Engineer: The target is the putative beta-lactamase-inhibitor-like, PepSY-like protein from Filimonas lacunae, or possibly one domain of it.

Target sequence: MKNLLLCVVLCTGMVSLGHAQFRKIPNDVQDAFYEKYPDAEEAAWKNKEKIYQVSFLLMGIKFTADFDDKGFWLQCAQEIKPEGIPQKVQRSLTKSLYKDWLIKEAFFVIGPDERTEFRILVSRSEVQQRYISFDPEGKMLEDKDRRKV

Starting minibinder: MSQEVERNFPTIAYLIIRFQERRRGGRRARRRLRREVEEFFRLYEAEPKNYEAIRRKFEEIARFIAEIEAEDQ

In silico complex, binder last:
């Protein structure tokens, strides 16, 4: 339960909100979540602009899932240690424009159609941070394929 | 970087997600899987690490999930 501060730090800008800040998580979204992850424990929800994000445990492993406001599942992510990044992805990172950036966090992401990617938060300074994504073969994925939060 | 166990961790997470989504296994099988995963993390978090024990447990879990999926519980 110590991750609330981390989430607050990650919210750096003013968010233009309509009604989301005062609303409960819609029943359709909650139903979709438990339909997809029936054994989930310790679910904690967050409203992020146009999505509902939920952190939860499955068999002791922490995951985060994103749902849109209609209850459609968008992705599920699990934080991994940098050592868990495949060698092909690590080599691509060291050949990229981000070769001198520090790896802050790394995630294994499962999306629609069983697509998987590694999403890496890299930082050059406190104000220059960027998520970059790679498929398991080390191909860097373009930002247009990444959901903005 | 060279630690095979850390690179296998996303695989176990993926298998657990797939198992949940496919609603495989009866109550007894799910309970056993939970115990096996808990044991994996006990080994994984122990110091000093026994990498062979961790790898073996990972492989046992993967085989067990495959067994459940083949039975169509």
């Amino acid at each position: 339960m110590k991750n609330l501060l981390l989430c607050v730090v990650l919210c750096t800008g003013m968010v233009s909100l309509g009604h989301a800040q005062f609303r409960k998580i819609p029943n359709d979204v909650q139903d979709a979540f438990y339909e997809k992850y029936p054994d989930a424990e310790e679910a904690a929800w967050k409203n992020k602009e146009k999505i509902y994000q939920v952190s939860f445990l499955l068999m002791g492993i922490k995951f985060t899932a994103d749902f849109d406001d209609k209850g459609f599942w968008l992705q599920c992510a699990q934080e991994i240690k940098p050592e868990g990044i495949p060698q092909k992805v690590q080599r691509s990172l060291t050949k990229s424009l981000y070769k001198d950036w520090l790896i802050k966090e790394a995630f294994f992401v499962i999306g629609p159609d069983e697509r998987t990617e590694f999403r890496i938060l890299v930082s050059r300074s406190e104000v220059q941070q960027r998520y970059i994504s790679f498929d398991p073969e080390g191909k860097m994925l373009e930002d247009k394929d990444r959901r903005k939060v | 970087m060279s630690q095979e166990v850390e690179r296998n961790f996303p695989t176990i997470a993926y298998l657990i997600i797939r198992f949940q989504e496919r609603r495989r296994g009866g109550r007894r099988a799910r309970r056993r899987l939970r115990r096996e995963v808990e044991e994996f993390f006990r080994l994984y978090e122990a110091e000093p690490k026994n990498y062979e024990a961790i790898r073996r447990k990972f492989e046992e879990i993967a085989r067990f999930i495959a067994e459940i999926e083949a039975e169509d519980q």

Analyst: Every structure and binding effect here is a computed prediction, not a measurement.

Engineer: Assume Arg22Lys is introduced in the binder's first helix. Is binding predicted to drop?

Analyst: No, it's predicted to stay level. Arg22 forms a salt bridge with the target's Glu114, while lysine keeps the charge but finds no lasting partner. That bridge appears dispensable. The starting design remains the parent sequence, the one we build on.

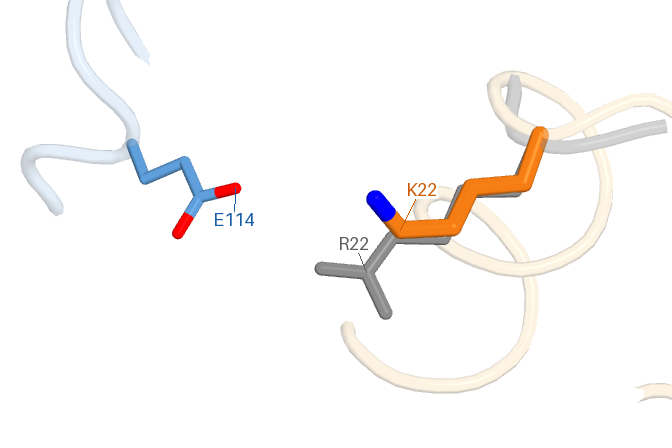
Arg22Lys beside the target's Glu114, with the old side chain in gray, the new one in orange and target residues in blue. Dashes in these pictures mark polar contacts in a single prediction; only those that persist from model to model count as bonds in the text.

Engineer: Predict the consequence of Leu33Glu, in the second helix, for target engagement.

Analyst: Probably much weaker engagement. Leu33 rests against Met59 in a target loop, and with glutamate the binder has no reliable placement. A charged group is likely a poor partner for that greasy side chain. We keep leucine.

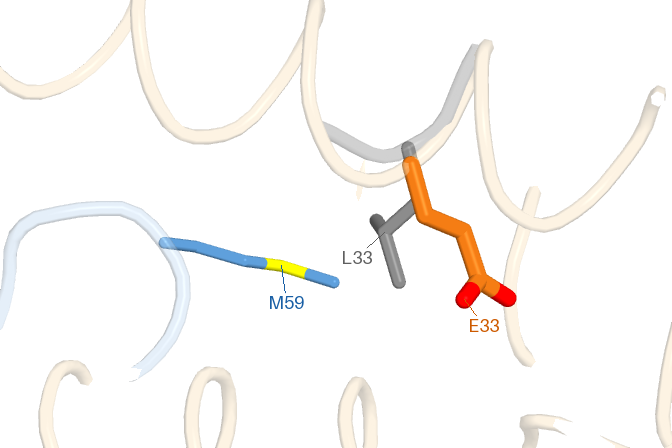
Leu33Glu, overlaid on the parent's pose, with the target's Met59.

Engineer: Does the neighboring Arg34Asn variant outperform the parent sequence at binding?

Analyst: No, it's predicted to underperform. Arg34 pairs with the target's Glu41, and the variant's docking is uncertain. Asparagine is short and neutral, so it presumably cannot replace that salt bridge. Arginine stays.

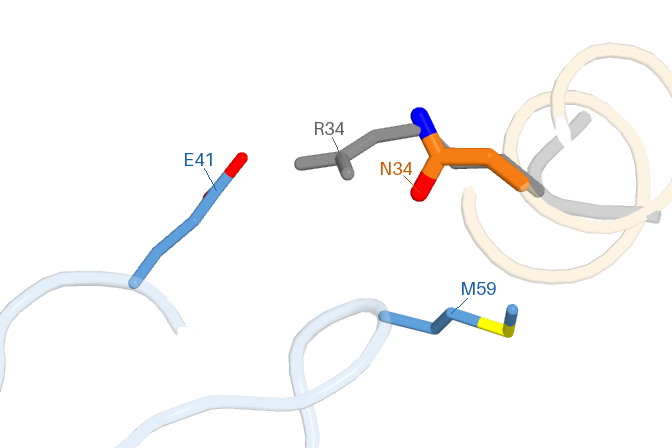
Arg34Asn with the target's Glu41 and Met59.

Engineer: Suppose Glu6Lys, Ile17Val and Arg23Leu go in together. Is binding expected to fall?

Analyst: Yes, it's predicted to fall sharply. In the parent's first helix, Glu6 forms a salt bridge with the target's Lys81, and Ile17 nestles against the target's Tyr37, Phe63 and Ile110. Arg23, in the following loop, hydrogen-bonds to the backbone of the target's Glu35. No convincing complex emerges for the variant. Charge reversal, looser packing or the lost hydrogen bond could each contribute, and we keep none of the three.

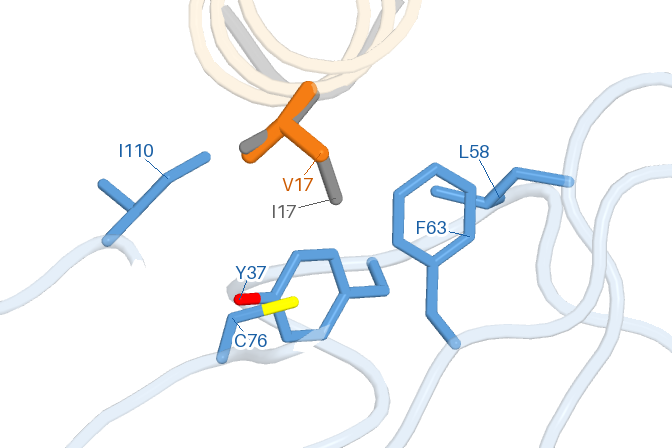
Ile17Val among the target's Tyr37, Leu58, Phe63, Cys76 and Ile110.

Engineer: What would Ala13Trp, midway along the first helix, do to engagement?

Analyst: Probably weaken it greatly. Ala13 lies against Phe63 and Gln78 on the target's strands, and with tryptophan the model cannot seat the binder with confidence. I infer that the large ring crowds a spot where the helix runs close to the target. The parent stands.

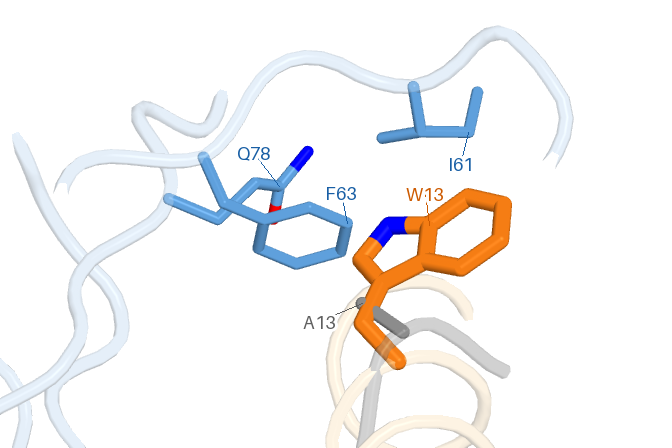
Ala13Trp with the target's Ile61, Phe63 and Gln78.

Engineer: Does a variant with Glu21Gln and Arg23Gly outperform the parent?

Analyst: No, they're predicted to perform alike. Glu21, late in the first helix, has a salt bridge to the target's Lys36, which neutral glutamine only grazes. Gly23 gives up the loop's hydrogen bond to the target's Glu35. Neither polar link seems essential, but the parent is unchanged.

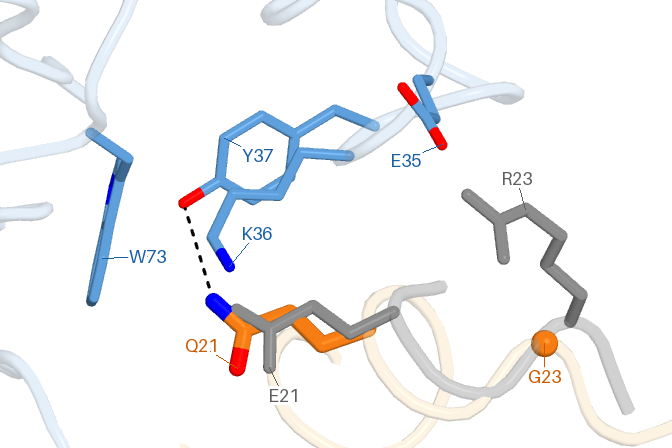
Glu21Gln and Arg23Gly near the target's Glu35, Lys36, Tyr37 and Trp73.

Engineer: Assume Phe9Arg and Gln20Arg are introduced, both in the first helix. Is binding predicted to drop?

Analyst: Yes, it's predicted to drop steeply. Phe9 leans on the target's Gln78. Gln20 fits against the target's Pro38, Asp39 and Leu58, hydrogen-bonding to Asp39, including its backbone. The variant has no dependable bound arrangement. Long, charged side chains may disturb either fit, even with an acidic partner nearby, and I can't separate their effects. Both are discarded.

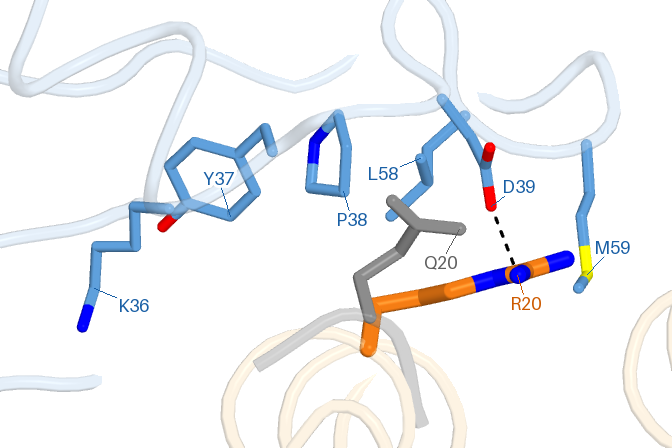
Gln20Arg with the target's Tyr37, Pro38, Asp39, Leu58 and Met59.

Engineer: Predict the consequence of Tyr14Lys, on the same helix.

Analyst: Probably no real change in engagement. Tyr14 covers the target's Phe108, Ile110 and Thr116, whereas lysine keeps only Thr116. The binder shifts, losing its salt bridge from Glu6 to the target's Lys81. Meanwhile its Phe9, Ala13 and Tyr44 reach the target's Ile80, Phe108 and Gly84, respectively, which may compensate for the missing ring. We retain tyrosine.

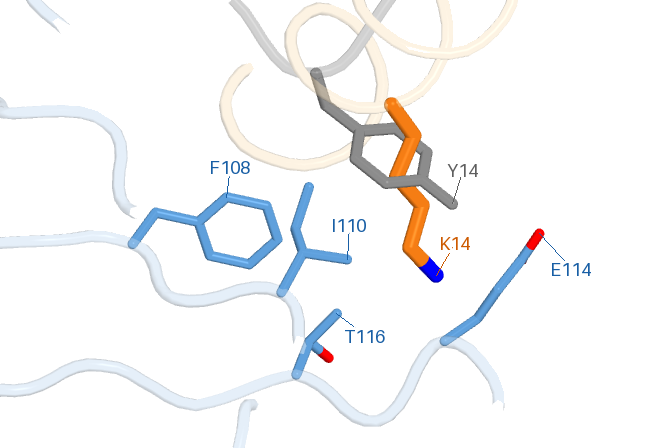
Tyr14Lys with the target's Phe108, Ile110, Glu114 and Thr116.

Engineer: Does the variant combining Ala13Gly and Glu21Ile bind better than the parent?

Analyst: Yes, it's predicted to outperform it. Gly13 only brushes the target's Phe63 and Gln78, where alanine was packed. Ile21 trades the salt bridge for nonpolar contact with the target's Lys36 and Trp73. The binder's Ile17 also reaches the target's Cys76, and its Arg18 meets Glu114, although Phe9 leaves the target's Gln78. Extra room at 13, hydrophobic packing at 21, or both could explain the gain. This becomes the parent sequence.

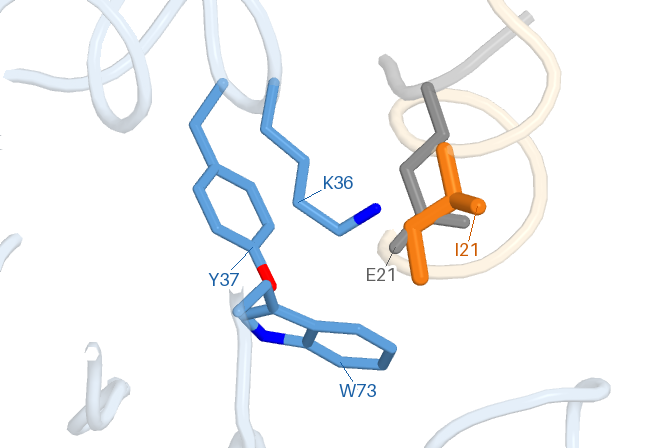
Glu21Ile with the target's Lys36, Tyr37 and Trp73.

Engineer: Suppose the first helix takes Glu6Tyr, Gly13Gln and Ile16Asp. Is binding expected to decline?

Analyst: Yes, a large decline is predicted. In the parent, Glu6 touches the target's Glu83, Gly13 sits lightly over its strands, and Ile16 lies against its Leu58 and Met59. The variant's placement is unreliable. Aspartate on that hydrophobic patch and renewed bulk at 13 are plausible causes, though neither is isolated. Nothing carries forward.

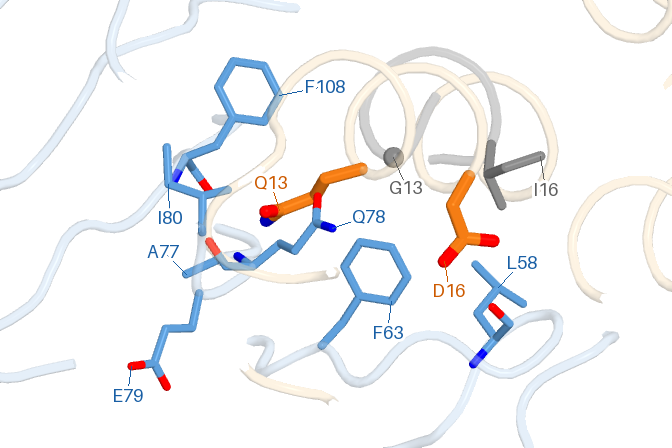
Gly13Gln and Ile16Asp, overlaid on the parent's pose, with the target's Leu58, Phe63, Gln78, Ile80 and Phe108.

Engineer: What does Gln20Tyr, late in the first helix, mean for engagement?

Analyst: Probably much stronger engagement. Tyrosine retains glutamine's contacts with the target's Pro38, Asp39 and Leu58 and adds Tyr37 and Met59. It still hydrogen-bonds to Asp39, though no longer to the backbone. A broad ring with a polar tip seems well suited to this mix of greasy and acidic neighbors. Tyr20 joins the parent sequence.

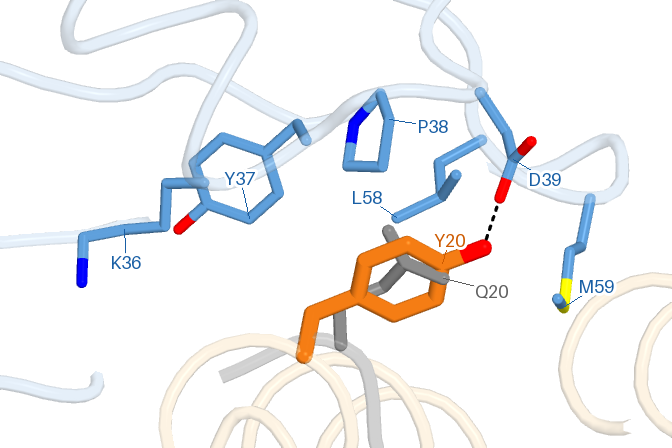
Gln20Tyr with the target's Tyr37, Pro38, Asp39, Leu58 and Met59.

Engineer: Does the Pro10Ile variant, altered earlier in that helix, outperform the parent?

Analyst: Yes, it's predicted to do better. Pro10 in this parent contacts only the target's Ile80, while isoleucine also reaches Gly84 and Phe108. It likely fills that nonpolar patch more fully, and removing proline may steady the helix too. We carry Ile10 forward.

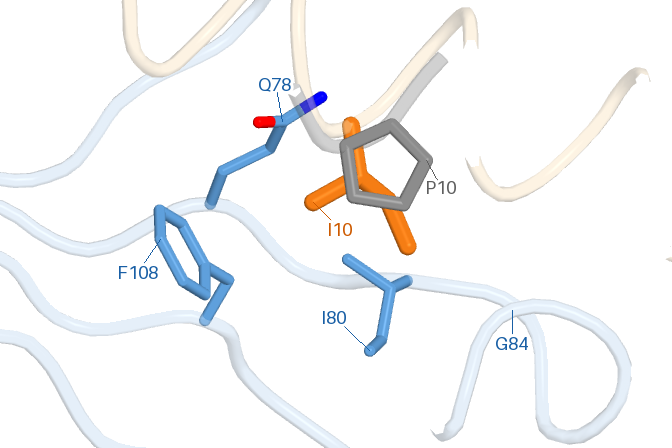
Pro10Ile with the target's Gln78, Ile80, Gly84 and Phe108.

Engineer: Assume Ser2Asn is introduced. Is binding predicted to drop?

Analyst: No, it's predicted to hold about level. Neither residue engages the target steadily from the binder's N-terminal loop. The binder's Phe41 loses contact with the target's Ile61, without evident cost. Serine remains.

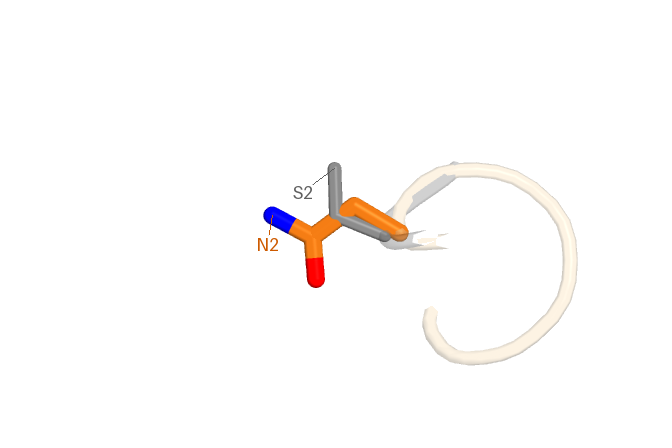
Ser2Asn, with no target residue close enough to draw.

Engineer: Predict the consequence of Arg31Ala, Glu39Gln and Phe41Leu, all in the second helix.

Analyst: Probably stronger engagement. The binder's positions 31 and 39 have no persistent target partner before or after, and Leu41 meets the target's Gly60 and Ile61 just as phenylalanine does. The contacts don't explain the gain, and no single replacement can take the credit. All three enter the parent sequence.

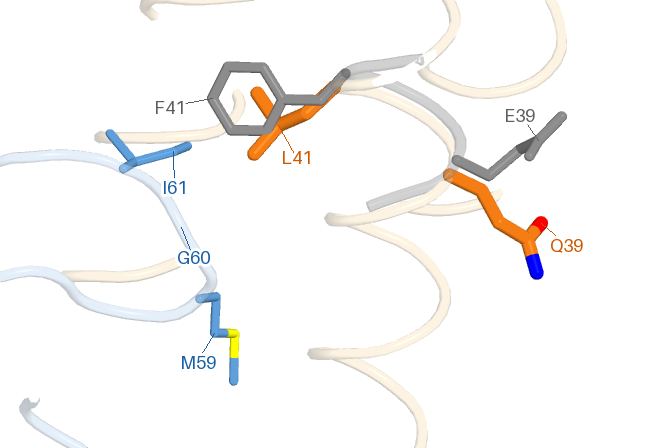
Phe41Leu and Glu39Gln, with the target's Met59, Gly60 and Ile61.

Engineer: Does a variant with Arg18Phe and Tyr20Gln, in the first helix, outperform the parent?

Analyst: No, they're predicted to perform about equally. Phe18 keeps arginine's contact with the target's Glu114 and adds Ile110. Gln20 loses the target's Met59 but regains the backbone hydrogen bond to Asp39. The binder's Ile16 picks up the target's Ile61 and Phe63, while its Ile21 leaves Trp73. New packing may offset the loss of tyrosine, whose advantage could depend on its surroundings. We keep Arg18 and Tyr20.

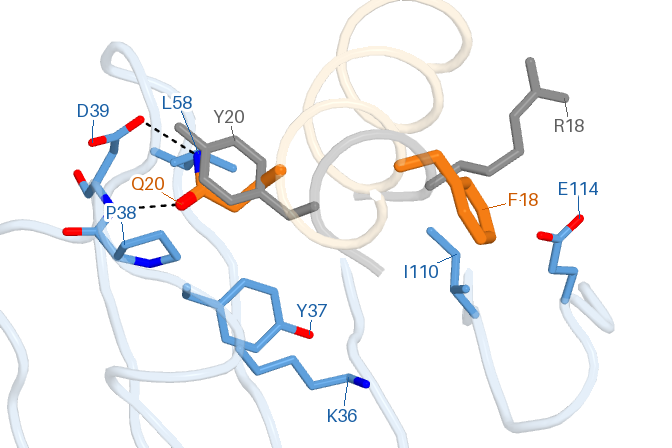
Tyr20Gln and Arg18Phe with the target's Tyr37, Pro38, Asp39, Leu58, Ile110 and Glu114.

Engineer: Suppose Arg7Leu, Ile10Trp and Gly13Tyr go into the first helix. Is binding expected to fall?

Analyst: Yes, it's predicted to fall a long way. Position 7 only skims the target, at Gly84 before and Pro86 after. Trp10 keeps the target's Phe108 but exchanges Ile80 and Gly84 for Pro86 and Phe118. Tyr13 spreads across the target's Ile61, Phe63, Gln78, Ile80 and Phe108, hydrogen-bonding to Gln78. However, the binder's Glu6 loses its salt bridge to Lys81, and its Phe9 leaves Ile61. Despite their added contacts, the rings may wedge the helix out of place, though I can't assign blame individually. The parent stands.

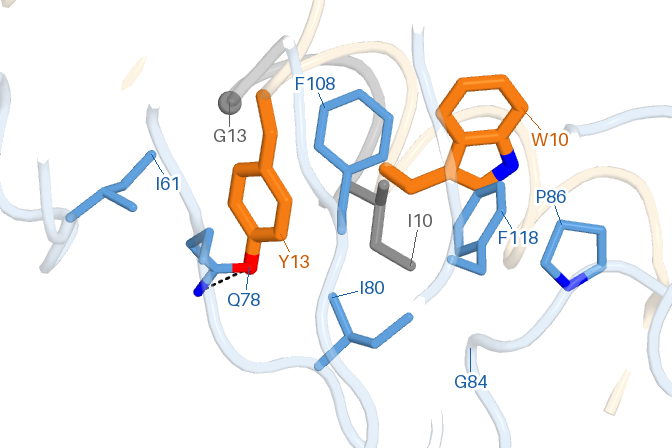
Ile10Trp and Gly13Tyr with the target's Ile61, Gln78, Ile80, Gly84, Pro86, Phe108 and Phe118.

Engineer: Which design is best overall?

Analyst: The one carrying Pro10Ile, Ala13Gly, Gln20Tyr, Glu21Ile, Arg31Ala, Glu39Gln and Phe41Leu. It's predicted to bind far better than the start, with a confidently modelled interface.

Its sequence is: MSQEVERNFITIGYLIIRFYIRRRGGRRARARLRREVEQFLRLYEAEPKNYEAIRRKFEEIARFIAEIEAEDQ

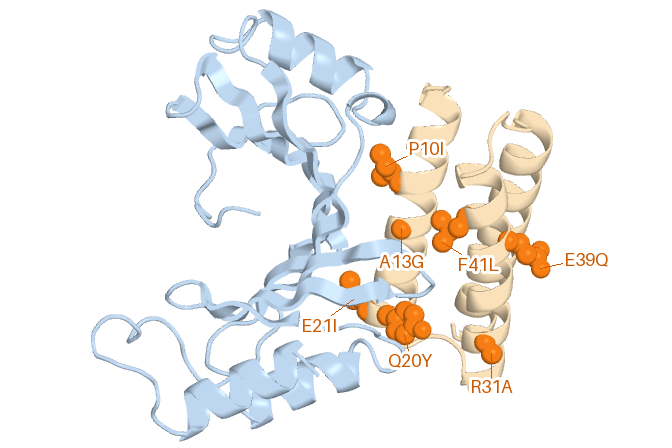
The whole final complex, with the target in pale blue, the binder in pale orange and side chains that differ from the start as orange spheres.

Engineer: What does this target want from a binder?

Analyst: The predictions favor a largely hydrophobic first helix lying close to the target's strands. Isoleucine at binder position 10 suits the target's Ile80 and Phe108, and position 13 should stay as small as glycine or alanine. The binder's Ile16 covers the target's Leu58 and Met59, its Ile17 covers Phe63 and Ile110, and its Ile21 reaches Trp73, although these were never changed alone. Position 20 favors a neutral side chain that packs well and hydrogen-bonds to the target's Asp39, with tyrosine giving the clearest gain.

On the second helix, the predictions favor leucine at 33 against the target's Met59 and arginine at 34 opposite its Glu41. The binder's polar links from positions 21 to 23 look negotiable, as does its Tyr14. What they disfavor is acidic residues facing the target's Met59, loss of the binder's Arg34, and bulk at position 13, even in a variant where it adds contacts.